Minibinder edits against Methanocaldococcus jannaschii PurQ

The surface covered by the binder consisted mostly of loops and helical residues, with one strand phenylalanine, and it mixed aromatic and aliphatic side chains with arginines. It belonged to PurQ, a subunit of phosphoribosylformylglycinamidine synthase from Methanocaldococcus jannaschii. All structures and outcomes described here were predicted by a structural model and, though plausible, have not been verified by experiment.

Target sequence: MKIAVTKFLGTNCDLDVCHAVKLAGGEPELVFFTQENLDSYKGAVIPGGFSYGDYLRAGAISARTPIIKGLKKMVEEGKPVLGICNGAQIGLEAGFSKGTLTNNLNAKFICKWVYIRVENNKTPFTQYYKKGEVLKIPIAHAEGRFYADDETLDYMYKNNMIVFKYCDETGEVTEEANPNGSIDNIAGVCNENQNCVLLMPHPERASEKILGSDDGLKMFKGMIDYAKRI

Starting binder, 75 residues: MSKELKKLTKEVVEETKEEYKNSGVSEKEALEFIIEETLMKLLDVLSDEEMFEVLEVLVKMYKKGNVEAVYELLN

Co-folded model of the target and the binder:
Amino acid sequence: MKIAVTKFLGTNCDLDVCHAVKLAGGEPELVFFTQENLDSYKGAVIPGGFSYGDYLRAGAISARTPIIKGLKKMVEEGKPVLGICNGAQIGLEAGFSKGTLTNNLNAKFICKWVYIRVENNKTPFTQYYKKGEVLKIPIAHAEGRFYADDETLDYMYKNNMIVFKYCDETGEVTEEANPNGSIDNIAGVCNENQNCVLLMPHPERASEKILGSDDGLKMFKGMIDYAKRI
Amino acid sequence: MSKELKKLTKEVVEETKEEYKNSGVSEKEALEFIIEETLMKLLDVLSDEEMFEVLEVLVKMYKKGNVEAVYELLN
């Protein structure tokens, strides 16, 4: 079961993603952004990046690279695609879902453990969680604030495109639990067909209890089991 | 692509090539490092349109399989 783990401009979480995919029983393969054809892969993960300078612009440039054609084809074919942190930004820039990411409300880099609530458990990545389940997953970003206008949000809610929300450890969605000012505490979204999930927290850094949480492992297990069935 | 952009791109590719020359990595790995570092060094200097022009050249260099191809492409 080959899973493409993409390398874009500034990608640095790729090995953590490869490890999580292996733990879930998949065969991760690093794929540089110059490669357009992804037909041999049953799914993809777009890892996050921790790099220099302007992450938003780096993401915009990355969204124009050859590999995006292969990723678009994967999404259109119903294959599972996961974008994490900067990889979620690349996915939004490529049009895989709706909304934008911008500077955190306090304009600061944030690195901490957060809680997210599962709002939609019908995606490949959420099928093994209960709706309302609370996950302990870390964040590490400066441009993690999700925004969409009211019309777009209404559309996303009607189509079950909100997948995760920041919450407290009891599952309550509160302003205090929102680390970055994302509208409606949105932490993760999906496309209309629900096979592509884009989220800001790092499930690959919550793949084993020794890391502080294994709540993220089921996202990769769900991905692999879904990929086997299609 | 302007003459000025061609010259700058060649200079930065050569600089990144020197940074990775002694690594012992495969030719593919060296190409990937050179492409990524060249784009990162130019990100704060070039317009988006210029960045896309450079990206296109570096993708062609990658497909040809060696860094020397960039000098032919930018000739």

Helix 2 of the binder ran from target F32 and F33, past L9, G10 and Y52, to R57 and A58. After a short loop, helix 3 returned along target R57, I61 and R64 to P66, ending at T34. Each candidate was made from the best design so far, called the reference, and compared with it. Edited positions always belong to the binder.

Candidate 1. S47P+Y62H changed a loop serine that grazed target R57 and a helix 3 tyrosine that rested on target T34. The predicted consequence for complex formation was a gain, and the candidate became the reference. P47 still only grazed R57, whereas H62 lay against target F32 and T34 and hydrogen-bonded to T34. Binder L55 also reached target R64. The imidazole may have fitted this partly polar site better, and proline may have stiffened the loop, but neither edit was tested alone.

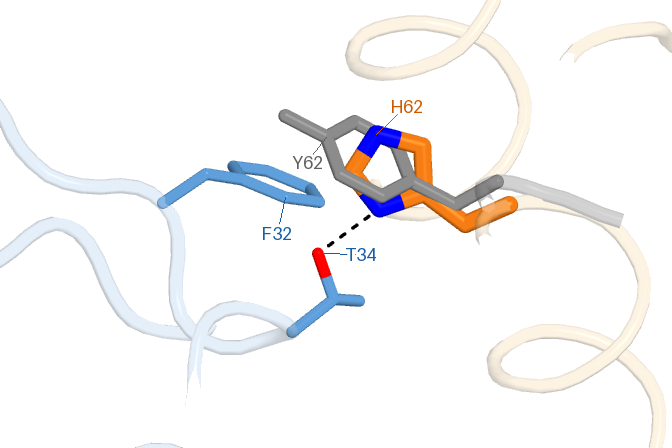
Y62H beside target F32 and T34, with the old side chain in gray, the new one in orange and the target's residues in blue. Only one of the repeated predictions is pictured each time, with dashes for its possible hydrogen bonds; the discussion ignores those that don't recur across predictions.

Candidate 2. D48Q replaced the helix 3 aspartate that formed a salt bridge with target R57. Placed in the reference, it seemed inconsequential for predicted binding and was not kept. Q48 only brushed target R57, A60 and I61. Binder M40 gained contact with target Y52, while binder D44 came near the like-charged target D54. The salt bridge apparently offered little net benefit.

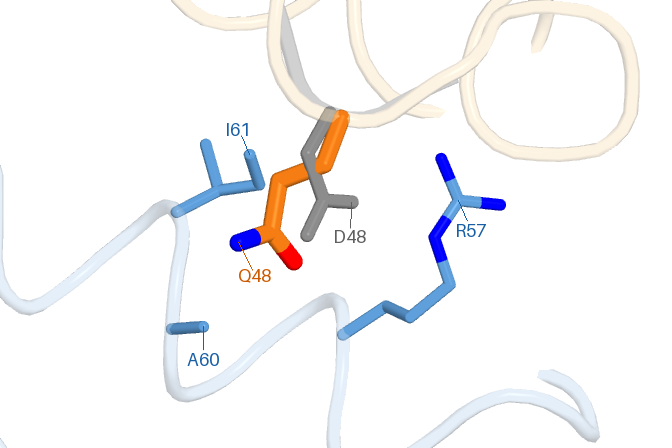
D48Q with target R57, A60 and I61.

Candidate 3. H62W enlarged the residue that touched target F32 and hydrogen-bonded to T34. The binder bearing it was predicted to stick about as well as the reference, which stayed in place. W62 kept a hydrogen bond to T34 and leaned on target T34 and Q35, leaving F32. Other contacts came and went, including a new hydrogen bond from binder E36 to target Y52, and the changes may have cancelled out.

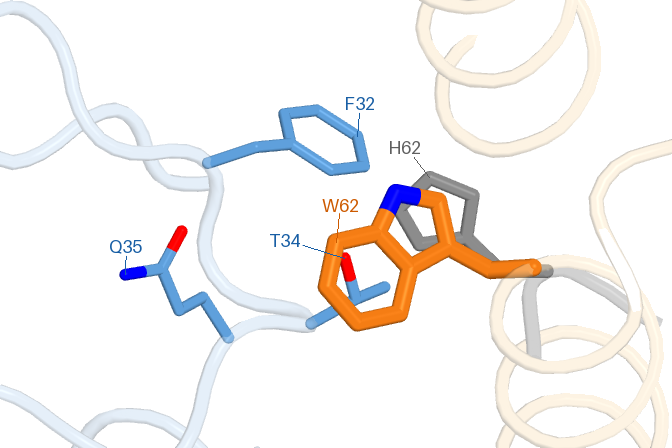
H62W with target F32, T34 and Q35.

Candidate 4. L43M+P47I altered a helix 2 leucine, which lay against target R57 and A58 and made a backbone hydrogen bond to R57, and the loop proline at the fringe of R57. Predicted binding trailed that of the reference by a wide margin, and both edits were dropped. The binder could not be placed reliably, so no contacts explained the loss. A more flexible side chain or a looser loop could have contributed.

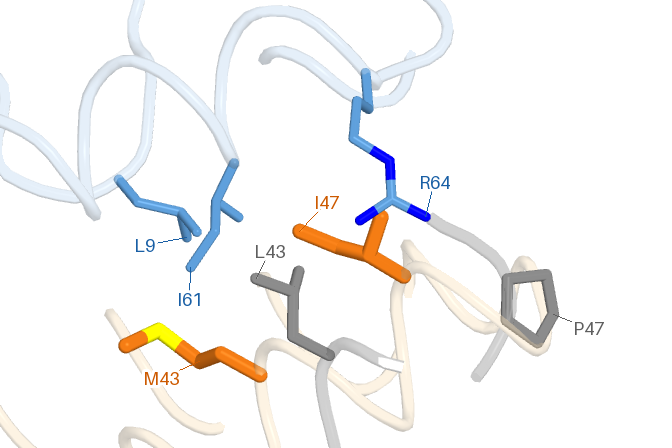
L43M+P47I with target L9, I61 and R64.

Candidate 5. E32W+L46F put aromatic rings in place of a helix 2 glutamate lying on target F32 and a loop leucine whose backbone hydrogen-bonded to target R57. This form was expected to grip the target far less tightly and was discarded. Its position on the target was uncertain. Either ring might have crowded the interface or disturbed the binder's own packing.

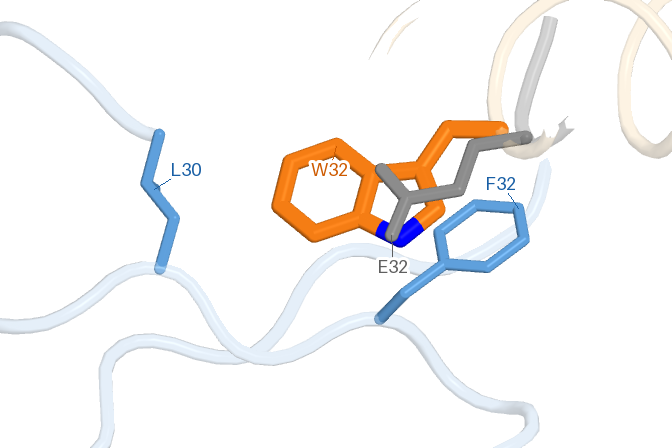
E32W with target L30 and F32.

Candidate 6. L43E introduced an acid where leucine met target R57 and A58. It made no clear difference to computed complex formation, and the reference stood. E43 retained the backbone hydrogen bond and packing with R57 but lost A58, and no salt bridge appeared. Binder M51 and L55 lost target I61 and R64, respectively. The methylene groups of glutamate probably stood in for part of the leucine.

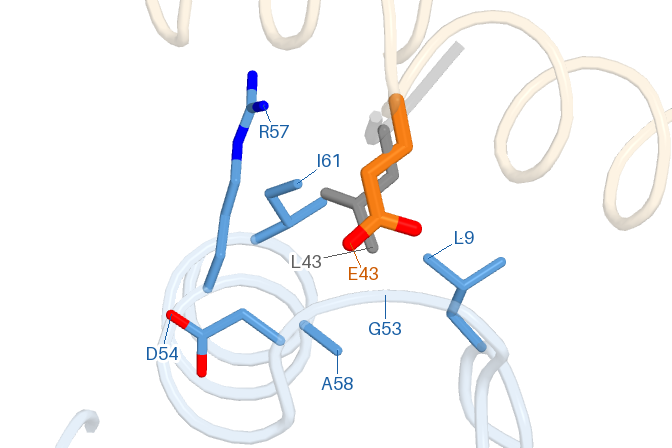
L43E with target L9, G53, D54, R57, A58 and I61.

Candidate 7. F52W enlarged the helix 3 ring that sat on target I61 and R64. In the reference it appeared unfavorable to modelled binding, so F52 was retained. W52 touched the same residues, and binder M40 gained target Y52, but binder M51 lost I61 and L55 lost R64. The indole may have been too bulky, although the same losses occurred without penalty in candidate 6 and so did not explain the result alone.

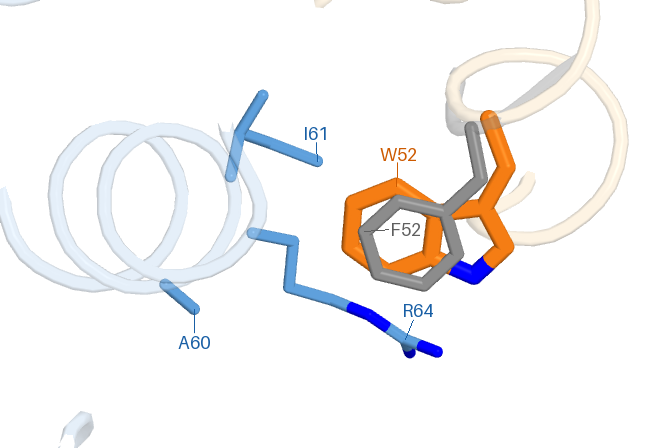
F52W with target A60, I61 and R64.

Candidate 8. L39A+P47E shortened a helix 2 leucine that contacted target L9 and F33 and replaced the proline near target R57. The binder was predicted to hold on about as well as the reference, and neither edit was adopted. A39 reached only L9, and E47 scarcely met R57. Binder I35 also lost target F33, while binder E36 gained L9 and M40 shifted from L9 to target Y52 and A58. This repacking may have compensated for the smaller side chain.

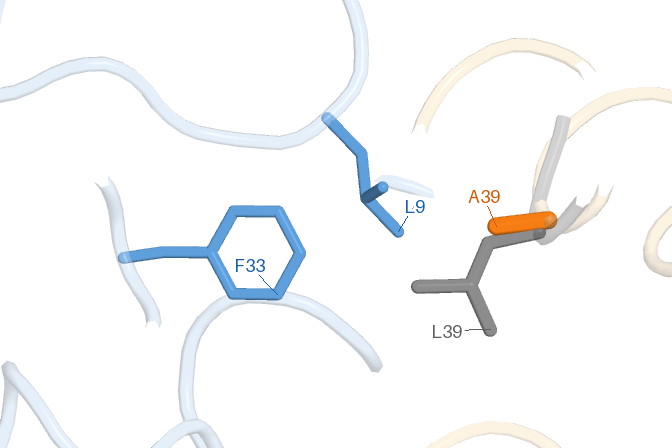
L39A with target L9 and F33.

Candidate 9. L43I moved the branch point of the side chain lying on target R57 and A58. Computed binding resembled that of the reference, which was left unchanged. I43 preserved both contacts and the backbone hydrogen bond, probably because its size and hydrophobicity matched those of leucine. Binder P47 added a backbone hydrogen bond to R57, while M51 and L55 again slipped off target I61 and R64.

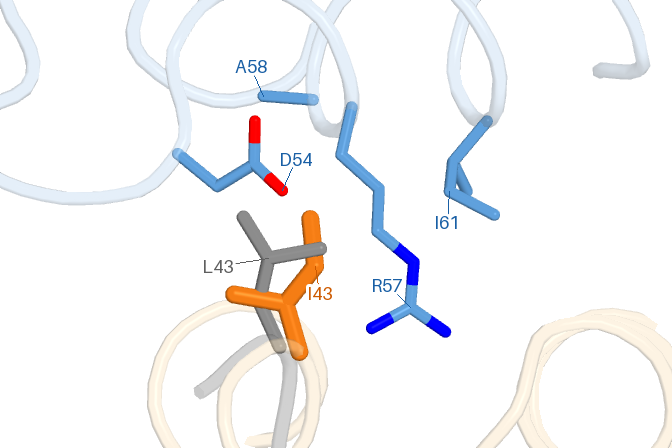
L43I with target D54, R57, A58 and I61.

Candidate 10. H62D placed a short acid where histidine engaged target F32 and T34. This form was predicted to grip far more weakly and was rejected. No dependable binding arrangement emerged. Since tyrosine, histidine and tryptophan had all packed against T34, the likely cause was the loss of the ring, the added negative charge, or both.

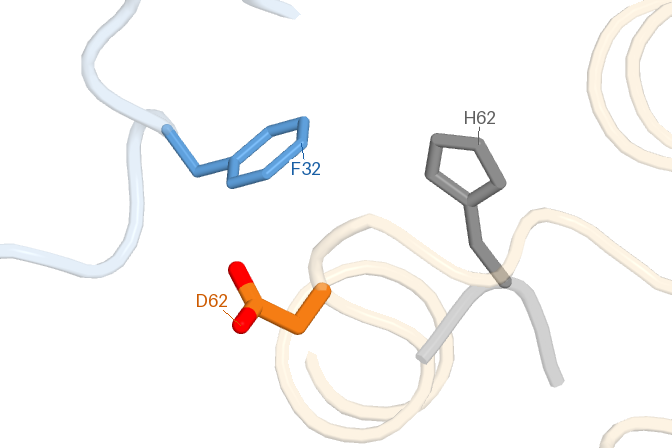
H62D with target F32.

Candidate 11. D48M exchanged the aspartate paired with target R57 for a long nonpolar side chain. The result for modelled complex formation was a gain, and this candidate became the reference. M48 lay along target R57 and I61, and in later comparisons also A60. Because glutamine had removed the charge without benefit, the improvement probably came from hydrophobic packing against I61 and the aliphatic part of R57.

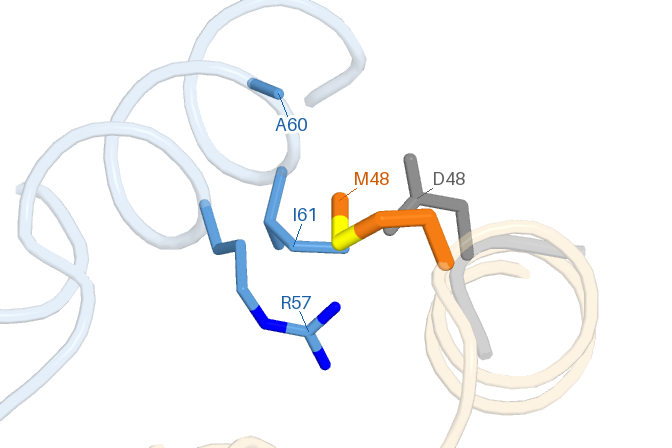
D48M with target R57, A60 and I61.

Candidate 12. V12A+E37K changed residues in helices 1 and 2, neither in steady contact with the target. The pair seemed slightly favorable to predicted binding and was carried into the new reference. A12 and K37 made no lasting contact either, so the interface did not explain the small gain. An effect on helix packing or overall charge was possible.

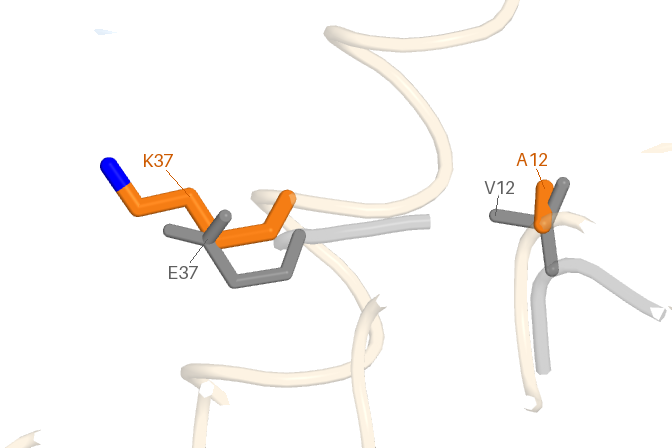
V12A+E37K, with no target residue close enough to be drawn.

Candidate 13. M40V+M48V shortened two methionines, the first in helix 2 on target L9 and Y52, the second on target R57, A60 and I61. The binder bearing both was expected to stick about as well as the reference, and the methionines stayed. V40 kept only Y52, and V48 only R57. Target Y52 gained a hydrogen bond from binder E36 and packing from binder L43, which may have offset the lost reach.

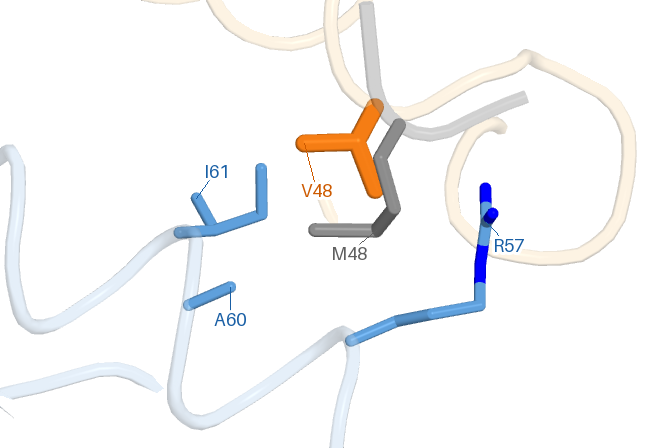
M48V with target R57, A60 and I61.

Candidate 14. L43F+N66K replaced the leucine on target R57 and A58 and a loop asparagine with no steady target contact. Modelled binding fell behind that of the reference, and the pair was set aside. F43 kept the leucine's contacts and added target Y52, D54 and I61, while K66 stayed free of the target. However, binder M51 and F52 lost I61, with F52 gaining target A60, and binder H62 lost target F32. The new ring may have displaced helix 3, though its effect was not separated from that of N66K.

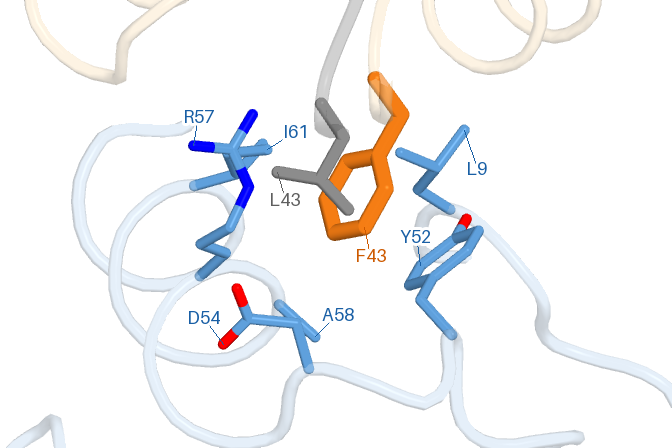
L43F with target L9, Y52, D54, R57, A58 and I61.

Candidate 15. M48D+H62Y restored two starting residues, removing the methionine on target R57, A60 and I61 and the histidine on target F32 and T34. The predicted effect on complex formation was a large loss, and the reference was kept. D48 regained its salt bridge in place of the packing, and Y62 merely rested on T34. Candidate 11 had already shown the value of M48, and the size of this loss suggested that H62 contributed too.

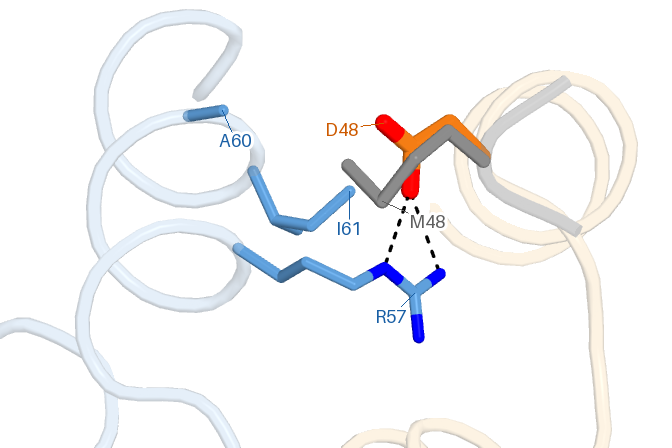
M48D with target R57, A60 and I61.

Candidate 16. E32I+L55F changed the glutamate lying on target F32 and a helix 3 leucine that touched target R64 and T65. Together they appeared strongly unfavorable to computed binding and were not retained. The model found no trustworthy placement, leaving the cause unresolved. Phenylalanine may have been too large for its site, or isoleucine a poor substitute for the long, polar glutamate.

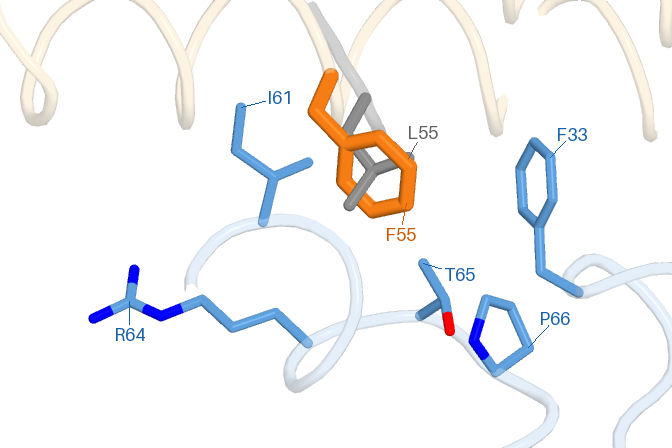
L55F with target F33, I61, R64, T65 and P66.

The best design overall was candidate 12, which carried V12A+E37K+S47P+D48M+Y62H. It was predicted to bind far better than the starting design, with moderate confidence in its modelled interface.

Final sequence: MSKELKKLTKEAVEETKEEYKNSGVSEKEALEFIIEKTLMKLLDVLPMEEMFEVLEVLVKMHKKGNVEAVYELLN

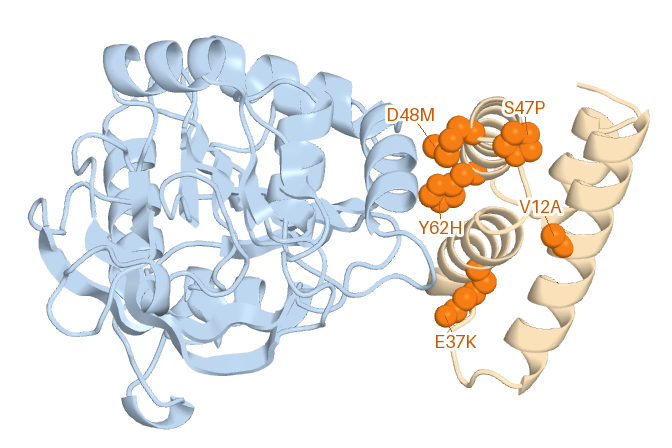
The whole final complex, with the target in pale blue, the binder in pale orange and the side chains that differ from the start as orange spheres.

The predictions favored a largely nonpolar face built from two helices. On helix 2, binder E32, I35, L39 and M40 covered target F32, F33, L9 and Y52, and binder E36 hydrogen-bonded to the backbone of target G10. The backbones of binder L43 and L46 held target R57. On helix 3, binder M48, M51, F52, L55 and V59 followed the target from R57 through I61 to P66.

At binder position 48, the predictions preferred methionine to a salt-bridging aspartate, and valine was tolerated alongside M40V. At position 62 they favored a ring that could hydrogen-bond to target T34, either histidine or tryptophan. Position 43 accepted leucine, isoleucine or glutamate, and position 52 did better with phenylalanine than with tryptophan. The single edits to avoid were H62D and F52W. The pairs L43M+P47I, E32W+L46F, L43F+N66K and E32I+L55F also lowered predicted binding, although no member could be blamed alone. Taken together, they argued for caution in replacing binder E32 or adding aromatic bulk near target R57, I61 and R64.